# Fitting a minibinder to the strand edge of a CUB domain

A loop glutamate, set beside a leucine just beyond the end of a β-strand, marks this site on a CUB domain-containing protein from *Pristionchus entomophagus*.

Target sequence: MEQSEKRPNLHLHRIFSPNFPLSIPNDQTCEYVIGTLEGTRARIKFPSYDCQSGTTLSLFDGLNGEEPFKTFTTNHPSPDRHYTATSNVLKIVFSANGTSAPIGTGWEADFTGI

Starting minibinder, 63 residues: PRKIILDLGPDGEVIELDFPPKSPEEVRRAKERLEEALAREPRASDRDKENFRQIFDEAVARN

Folding the sequences together gives this model.
Amino acid sequence: MEQSEKRPNLHLHRIFSPNFPLSIPNDQTCEYVIGTLEGTRARIKFPSYDCQSGTTLSLFDGLNGEEPFKTFTTNHPSPDRHYTATSNVLKIVFSANGTSAPIGTGWEADFTGI
Amino acid sequence: PRKIILDLGPDGEVIELDFPPKSPEEVRRAKERLEEALAREPRASDRDKENFRQIFDEAVARN
Repeated sequence: MEQSEKRPNLHLHRIFSPNFPLSIPNDQTCEYVIGTLEGTRARIKFPSYDCQSGTTLSLFDGLNGEEPFKTFTTNHPSPDRHYTATSNVLKIVFSANGTSAPIGTGWEADFTGI
Repeated sequence: PRKIILDLGPDGEVIELDFPPKSPEEVRRAKERLEEALAREPRASDRDKENFRQIFDEAVARN
């Protein structure tokens, strides 16, 4: 729905944390499952990341991984660093449970299949 | 809340499906939206479409 607009000269696609760029909704867990074409690996980077204490972002390789391969709490992803699944499925689990305001405006993520 | 995002490559569309967890009716509607989107994607092979269906089904089953 949100991506019904197609930009013929832009092949990267961007997703956003809930309510971005407004305040992150508190007491919420959101799951994003990214699937790319078979034979590719799902890759993501975070051009912006404004998430304070009480947030956790975890990256899982595939749907069946028991442990994330990357987790951000007080450490934040670097805007120029890519995080790559070994498969064409990457899952993001983002939780916000802040006890003090503000918890931030959230994140933007660019994804692609490589 | 859960989003499933399927990237059909540089020449294809991105299919984004939002649905609340644990609502069979909403899951059914999301599956219909998936099938409509796949039908509109002539560059995706039948195998690509089936792989995306499998991703959707597994993501839904994992509540």

The structures and binding effects described here are a prediction model's presumably sensible guesses, and none was measured.

In the starting model, the binder's first strand paired with the backbone of target E31, V33 and G35. Its second strand reached target H13 and F111, while its second helix ran from target L37 and E38 past V89 to L63 and N64. Each variant made a single replacement in the running best, initially the starting design.

## Around target L37 and the paired strand

G9->L replaced a binder loop glycine that only grazed target L37. The variant underperformed the running best in silico. The leucine lay against target H11, while binder V14 lost contact with target F111. The loop may have needed glycine's flexibility more than another contact.

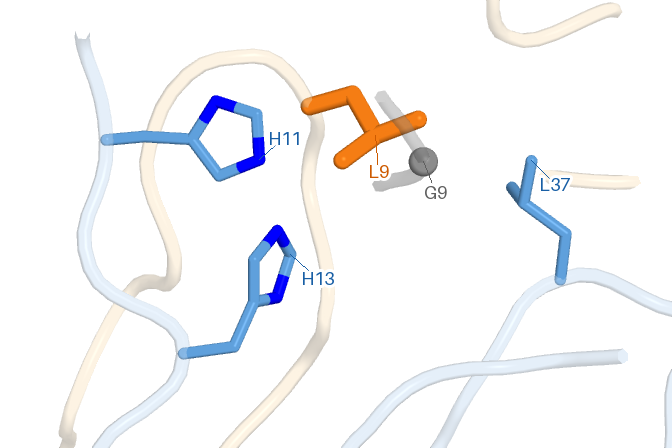
G9->L near target H11, H13 and L37, with the old side chain gray, the new one orange and target residues blue. In every panel, a dashed line is a polar contact in that particular model; the text goes by what most predictions agree on, which may be fewer bonds.

F52->N exchanged a binder helix phenylalanine that rested on target T36 and L37. In silico, it underperformed by a wide margin. Asparagine hardly reached either residue, suggesting that a small polar group could not supply the ring's nonpolar cover.

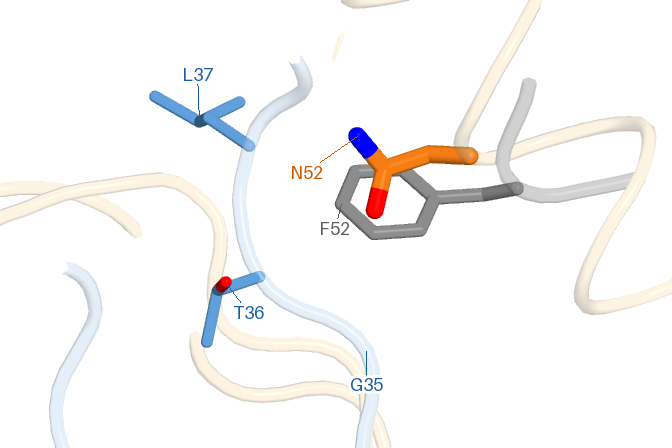
F52->N beside target G35, T36 and L37.

Binder K3 lay against target Y32 and made backbone hydrogen bonds to target E31 and V33. The K3->V variant underperformed in silico. Valine kept all those contacts, so they did not explain the result, although binder A59 lost touch with target L63.

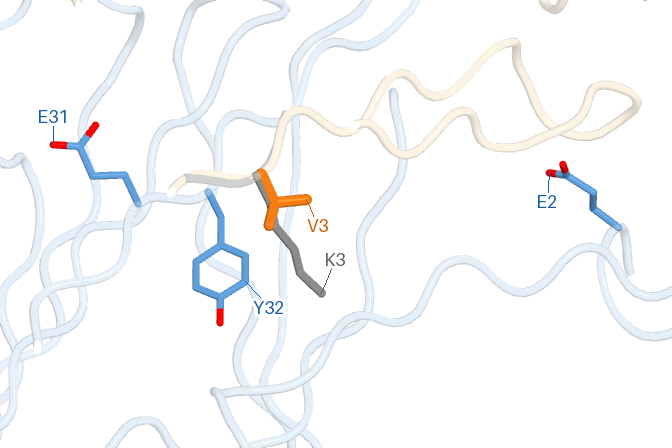
K3->V with target E2, E31 and Y32.

F52->W enlarged the binder ring that sat on target T36 and L37. This variant fell far below the running best in silico. Tryptophan also reached target G35, but binder N51 and A59 stopped packing against target E38 and L63, respectively. The extra bulk probably disturbed the seating of the helix.

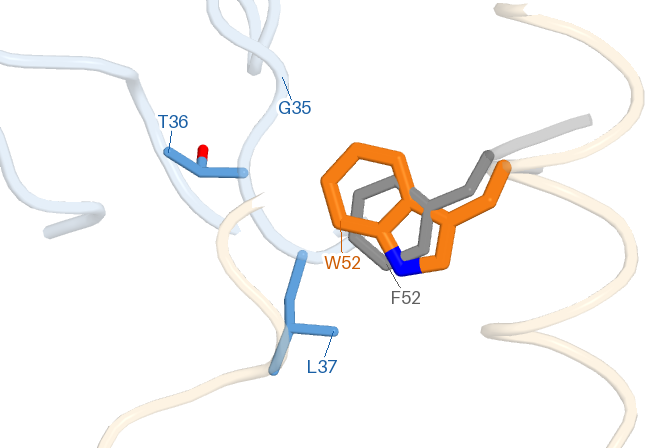
F52->W against target G35, T36 and L37.

L8->K put a charge in place of a binder loop leucine that brushed target L37. It underperformed in silico. Lysine stayed equally peripheral, and although binder N51 gained hydrogen bonds, binder I5 and A59 each lost nonpolar contact. The leucine may have helped shape the binder's own loop.

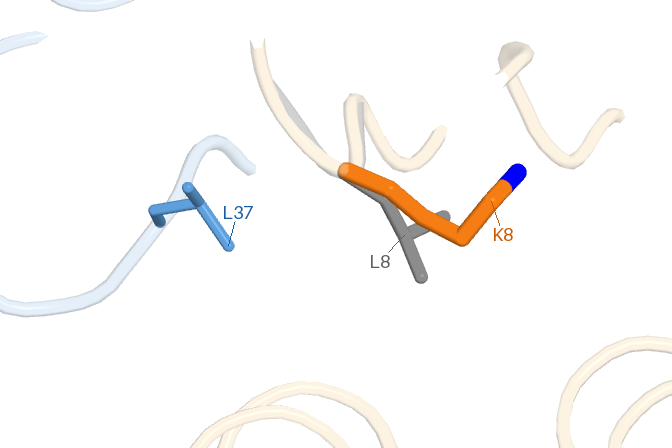
L8->K near target L37.

## Target L63, target Y32 and an outlying binder loop

A59->P changed a binder helix alanine that touched target L63. The replacement underperformed in silico. Proline made no lasting target contact, and binder I55 came away from target V89. Lacking a backbone NH, proline probably distorted the helix.

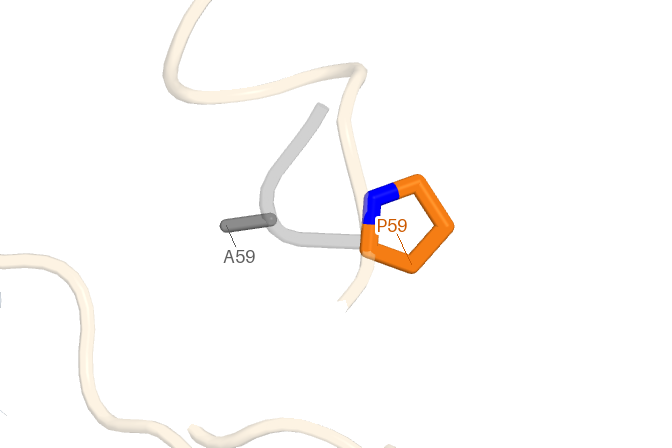
A59->P, with the old binder overlaid on the new pose and no target residue near enough to draw.

K3->Q placed a neutral amide at the binder position that paired with target E31 and V33 and leaned on Y32. It roughly matched the running best in silico and was not kept. Those contacts persisted. The contact between binder A59 and target L63 vanished here too, so that loss alone was unlikely to explain valine's result. A long, flexible polar side chain seemed to suit position 3, charged or not.

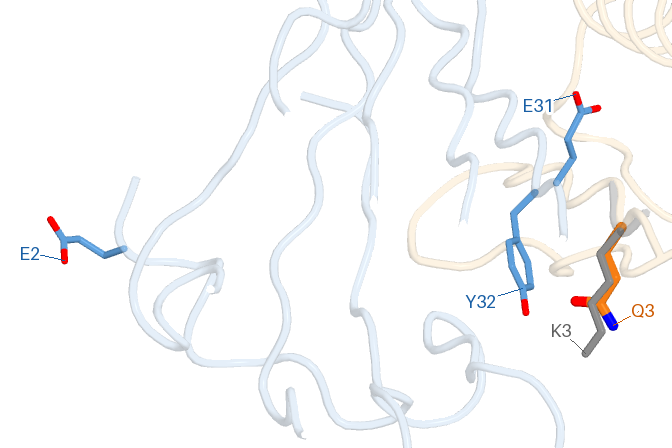
K3->Q with target E2, E31 and Y32.

S23->D altered a binder loop serine with no stable target contact. It outperformed the starting design in silico and became the running best. Aspartate made no stable contact either, so the interface offered no explanation. An effect on the binder's own fold was possible.

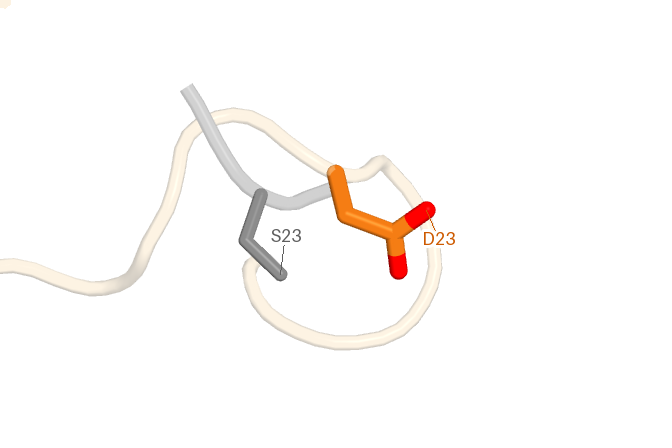
S23->D, with the old binder overlaid on the new pose and no target residue in range.

## The strand edge at target E31 and V33

With D23 in place, I4->V shortened a binder side chain that skimmed target V33. The variant underperformed in silico. Valine touched V33 just as lightly, while binder N51 and R62 lost packing against target E38 and L63, respectively. Isoleucine may have helped position the helix relative to the strand.

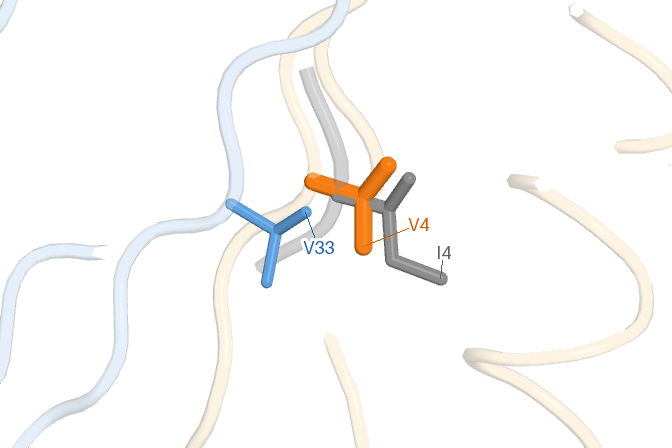
I4->V beside target V33.

Binder R2 lay along target E31 and formed a salt bridge with it. R2->N performed about level with the running best in silico and was set aside. Asparagine hydrogen-bonded to the E31 backbone, while binder P1 lost its own backbone bond there. The salt bridge appeared dispensable.

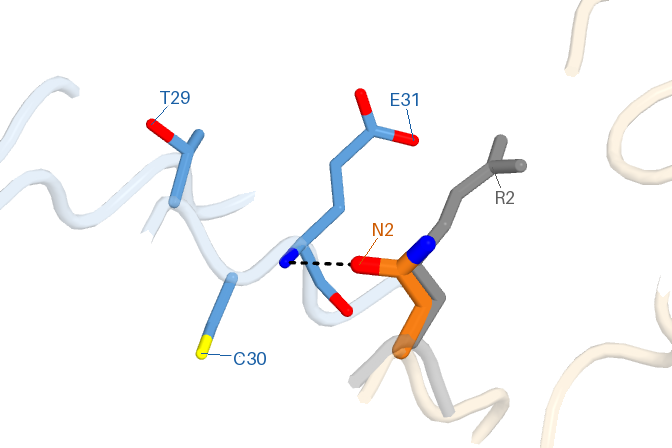
R2->N with target T29, C30 and E31.

R2->M swapped the same binder arginine, the charge partner of target E31, for a flexible nonpolar residue. This variant outperformed the running best in silico, and M2 was carried forward with D23. Methionine still rested on E31, so packing may have mattered more here than charge, though the contacts did not fully explain the gain.

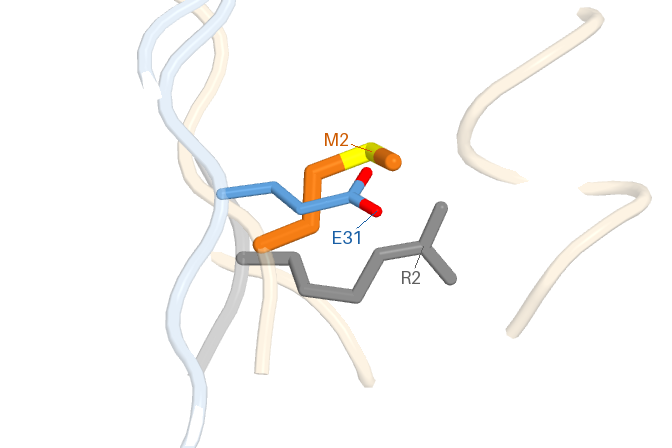
R2->M beside target E31.

## The loop at target L37 and E38

F52->R replaced the binder ring that now covered target G35, T36 and L37. It underperformed heavily in silico. Arginine touched L37 and hydrogen-bonded to the T36 backbone, but binder D7 and V14 both left target F111. Together with the asparagine and tryptophan variants, this suggested a need for a nonpolar group of phenylalanine's size.

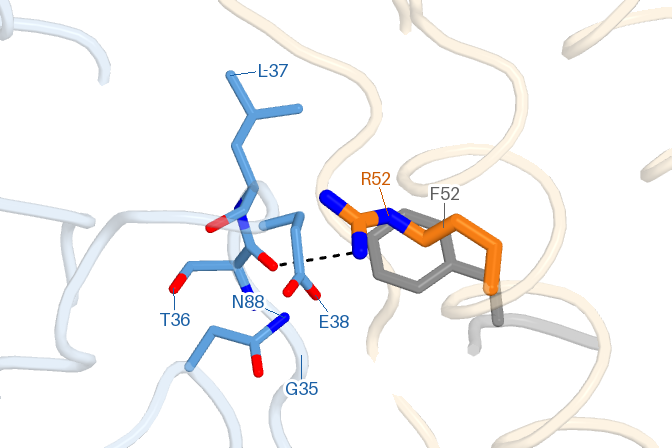
F52->R among target G35, T36, L37, E38 and N88.

Binder D48 contacted target L37 and E38 and hydrogen-bonded to the E38 backbone, despite the neighbouring negative charges. D48->F greatly underperformed the running best in silico. The ring kept the packing but lost the hydrogen bond, and the binder shifted on the target. That polar anchor was probably worth more than relief from charge repulsion.

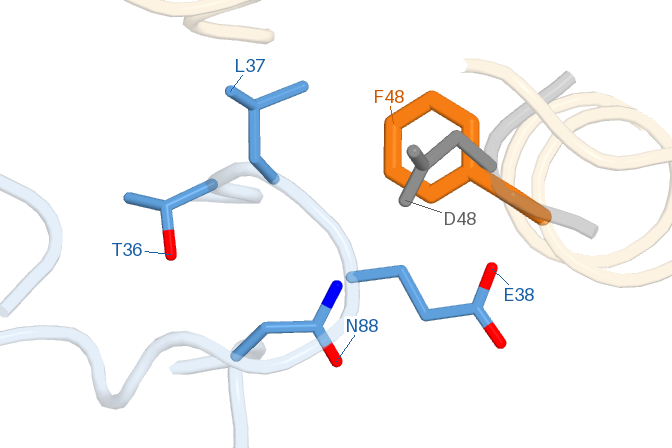
D48->F with target T36, L37, E38 and N88.

## Across the site, from the histidines to target E38

V14->Y enlarged a residue on the binder's second strand that touched target H13 and F111. In silico, the variant underperformed. Tyrosine kept both neighbours and added target H11, so lost contacts were not the explanation. The compact valine may simply have fitted better.

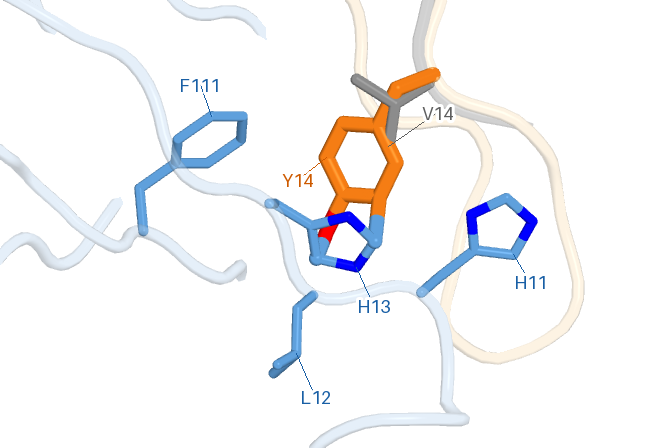
V14->Y among target H11, L12, H13 and F111.

I4->L moved the branch point of a binder side chain in light contact with target V33. It underperformed sharply in silico, even though both the leucine and binder M2 now packed against V33. Since valine had also fared worse, isoleucine's particular shape probably mattered within the binder.

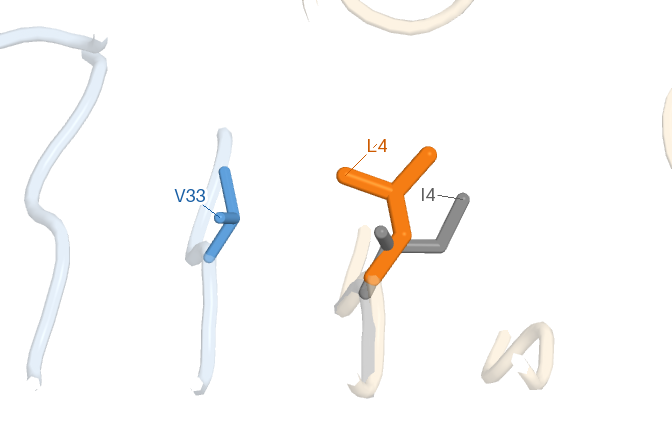
I4->L beside target V33.

S45->M replaced a binder loop serine that hydrogen-bonded to target E38. The result was a large drop in silico. Methionine found no steady partner on the target, and contacts around target H11, H13 and F111 rearranged. The small hydroxyl group had likely helped secure the loop leading into the helix.

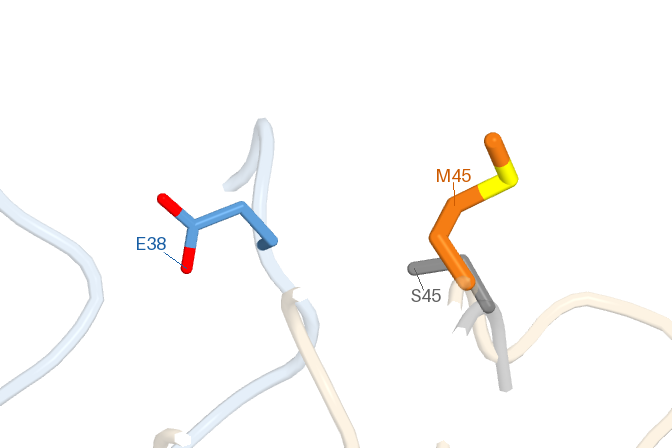
S45->M near target E38.

I15->V trimmed a residue on the binder's second strand that had no lasting target contact. It outperformed the running best in silico and was kept alongside M2 and D23. Valine also stayed off the target, but binder L6, N51 and R62 gained contacts with target G35, E38 and L63, respectively, while binder I5 and V14 lost some packing. A change inside the binder may have adjusted its fit.

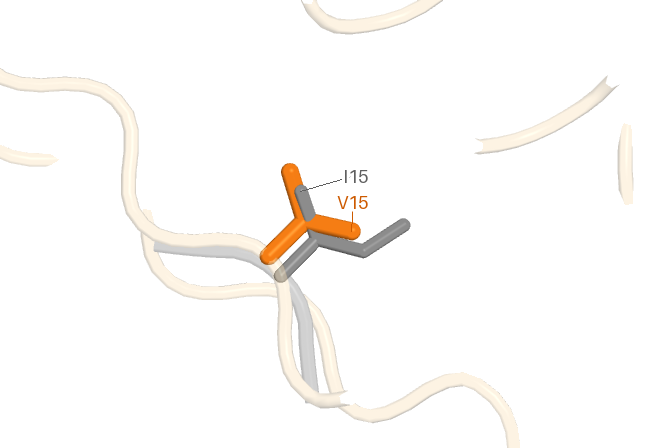
I15->V in the binder, with no target residue close enough to show.

E16->K reversed the charge of a binder residue that hydrogen-bonded to target H13. The variant was essentially level with the running best in silico and was not adopted. Lysine bonded instead to the backbone of target L12 and R14, apparently an even trade.

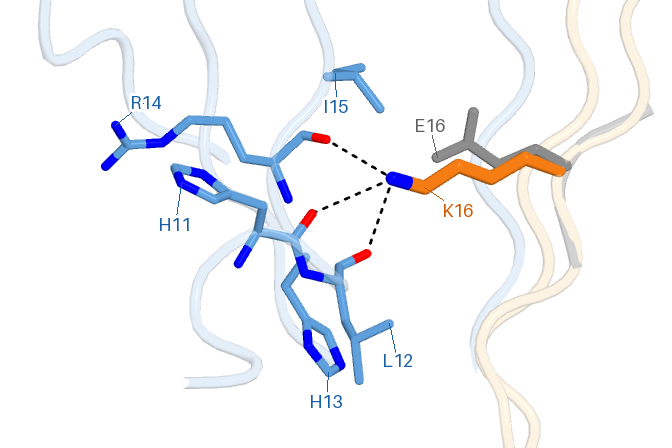
E16->K with target H11, L12, H13, R14 and I15.

## The whole interface

The best design overall carried R2->M + I15->V + S23->D. It far outperformed the starting design in silico, and its interface was predicted with confidence.

Final sequence: PMKIILDLGPDGEVVELDFPPKDPEEVRRAKERLEEALAREPRASDRDKENFRQIFDEAVARN

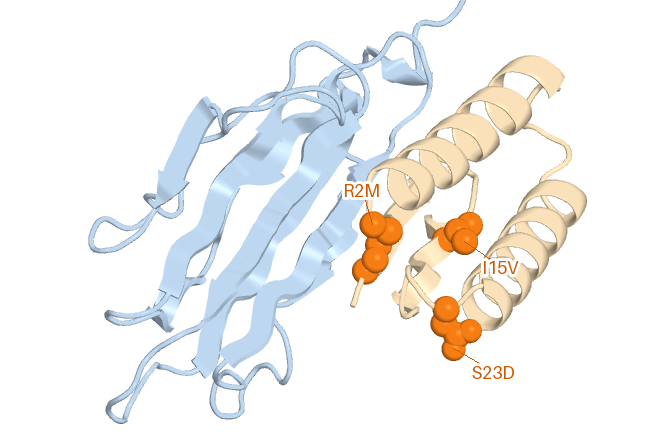
The final complex, with the target pale blue, the binder pale orange and side chains that differ from the start as orange spheres.

The predictions favored a binder whose positions 1, 3, 5 and 7 paired with the backbone of target E31, V33 and G35, with binder I5 against target I15, Y32 and F111. Along that strand, they preferred methionine at 2, lysine or glutamine at 3 and isoleucine at 4. Near the target histidines, they favored binder G9 and a compact V14, and accepted either charge at 16.

On the binder helix, the preferred residue over target T36 and L37 was F52. Target E38 was best met by a polar group of binder residues, S45, R47, D48 and N51, while binder I55, A59 and R62 extended the interface to target V89, L63 and N64.

The predictions disfavored proline in the helix, lysine at 8, bulky nonpolar residues at 45 or 48, and every replacement tried at 52. Added contacts alone were a poor guide to predicted binding, whereas modest changes away from the interface, at binder positions 15 and 23, were favored.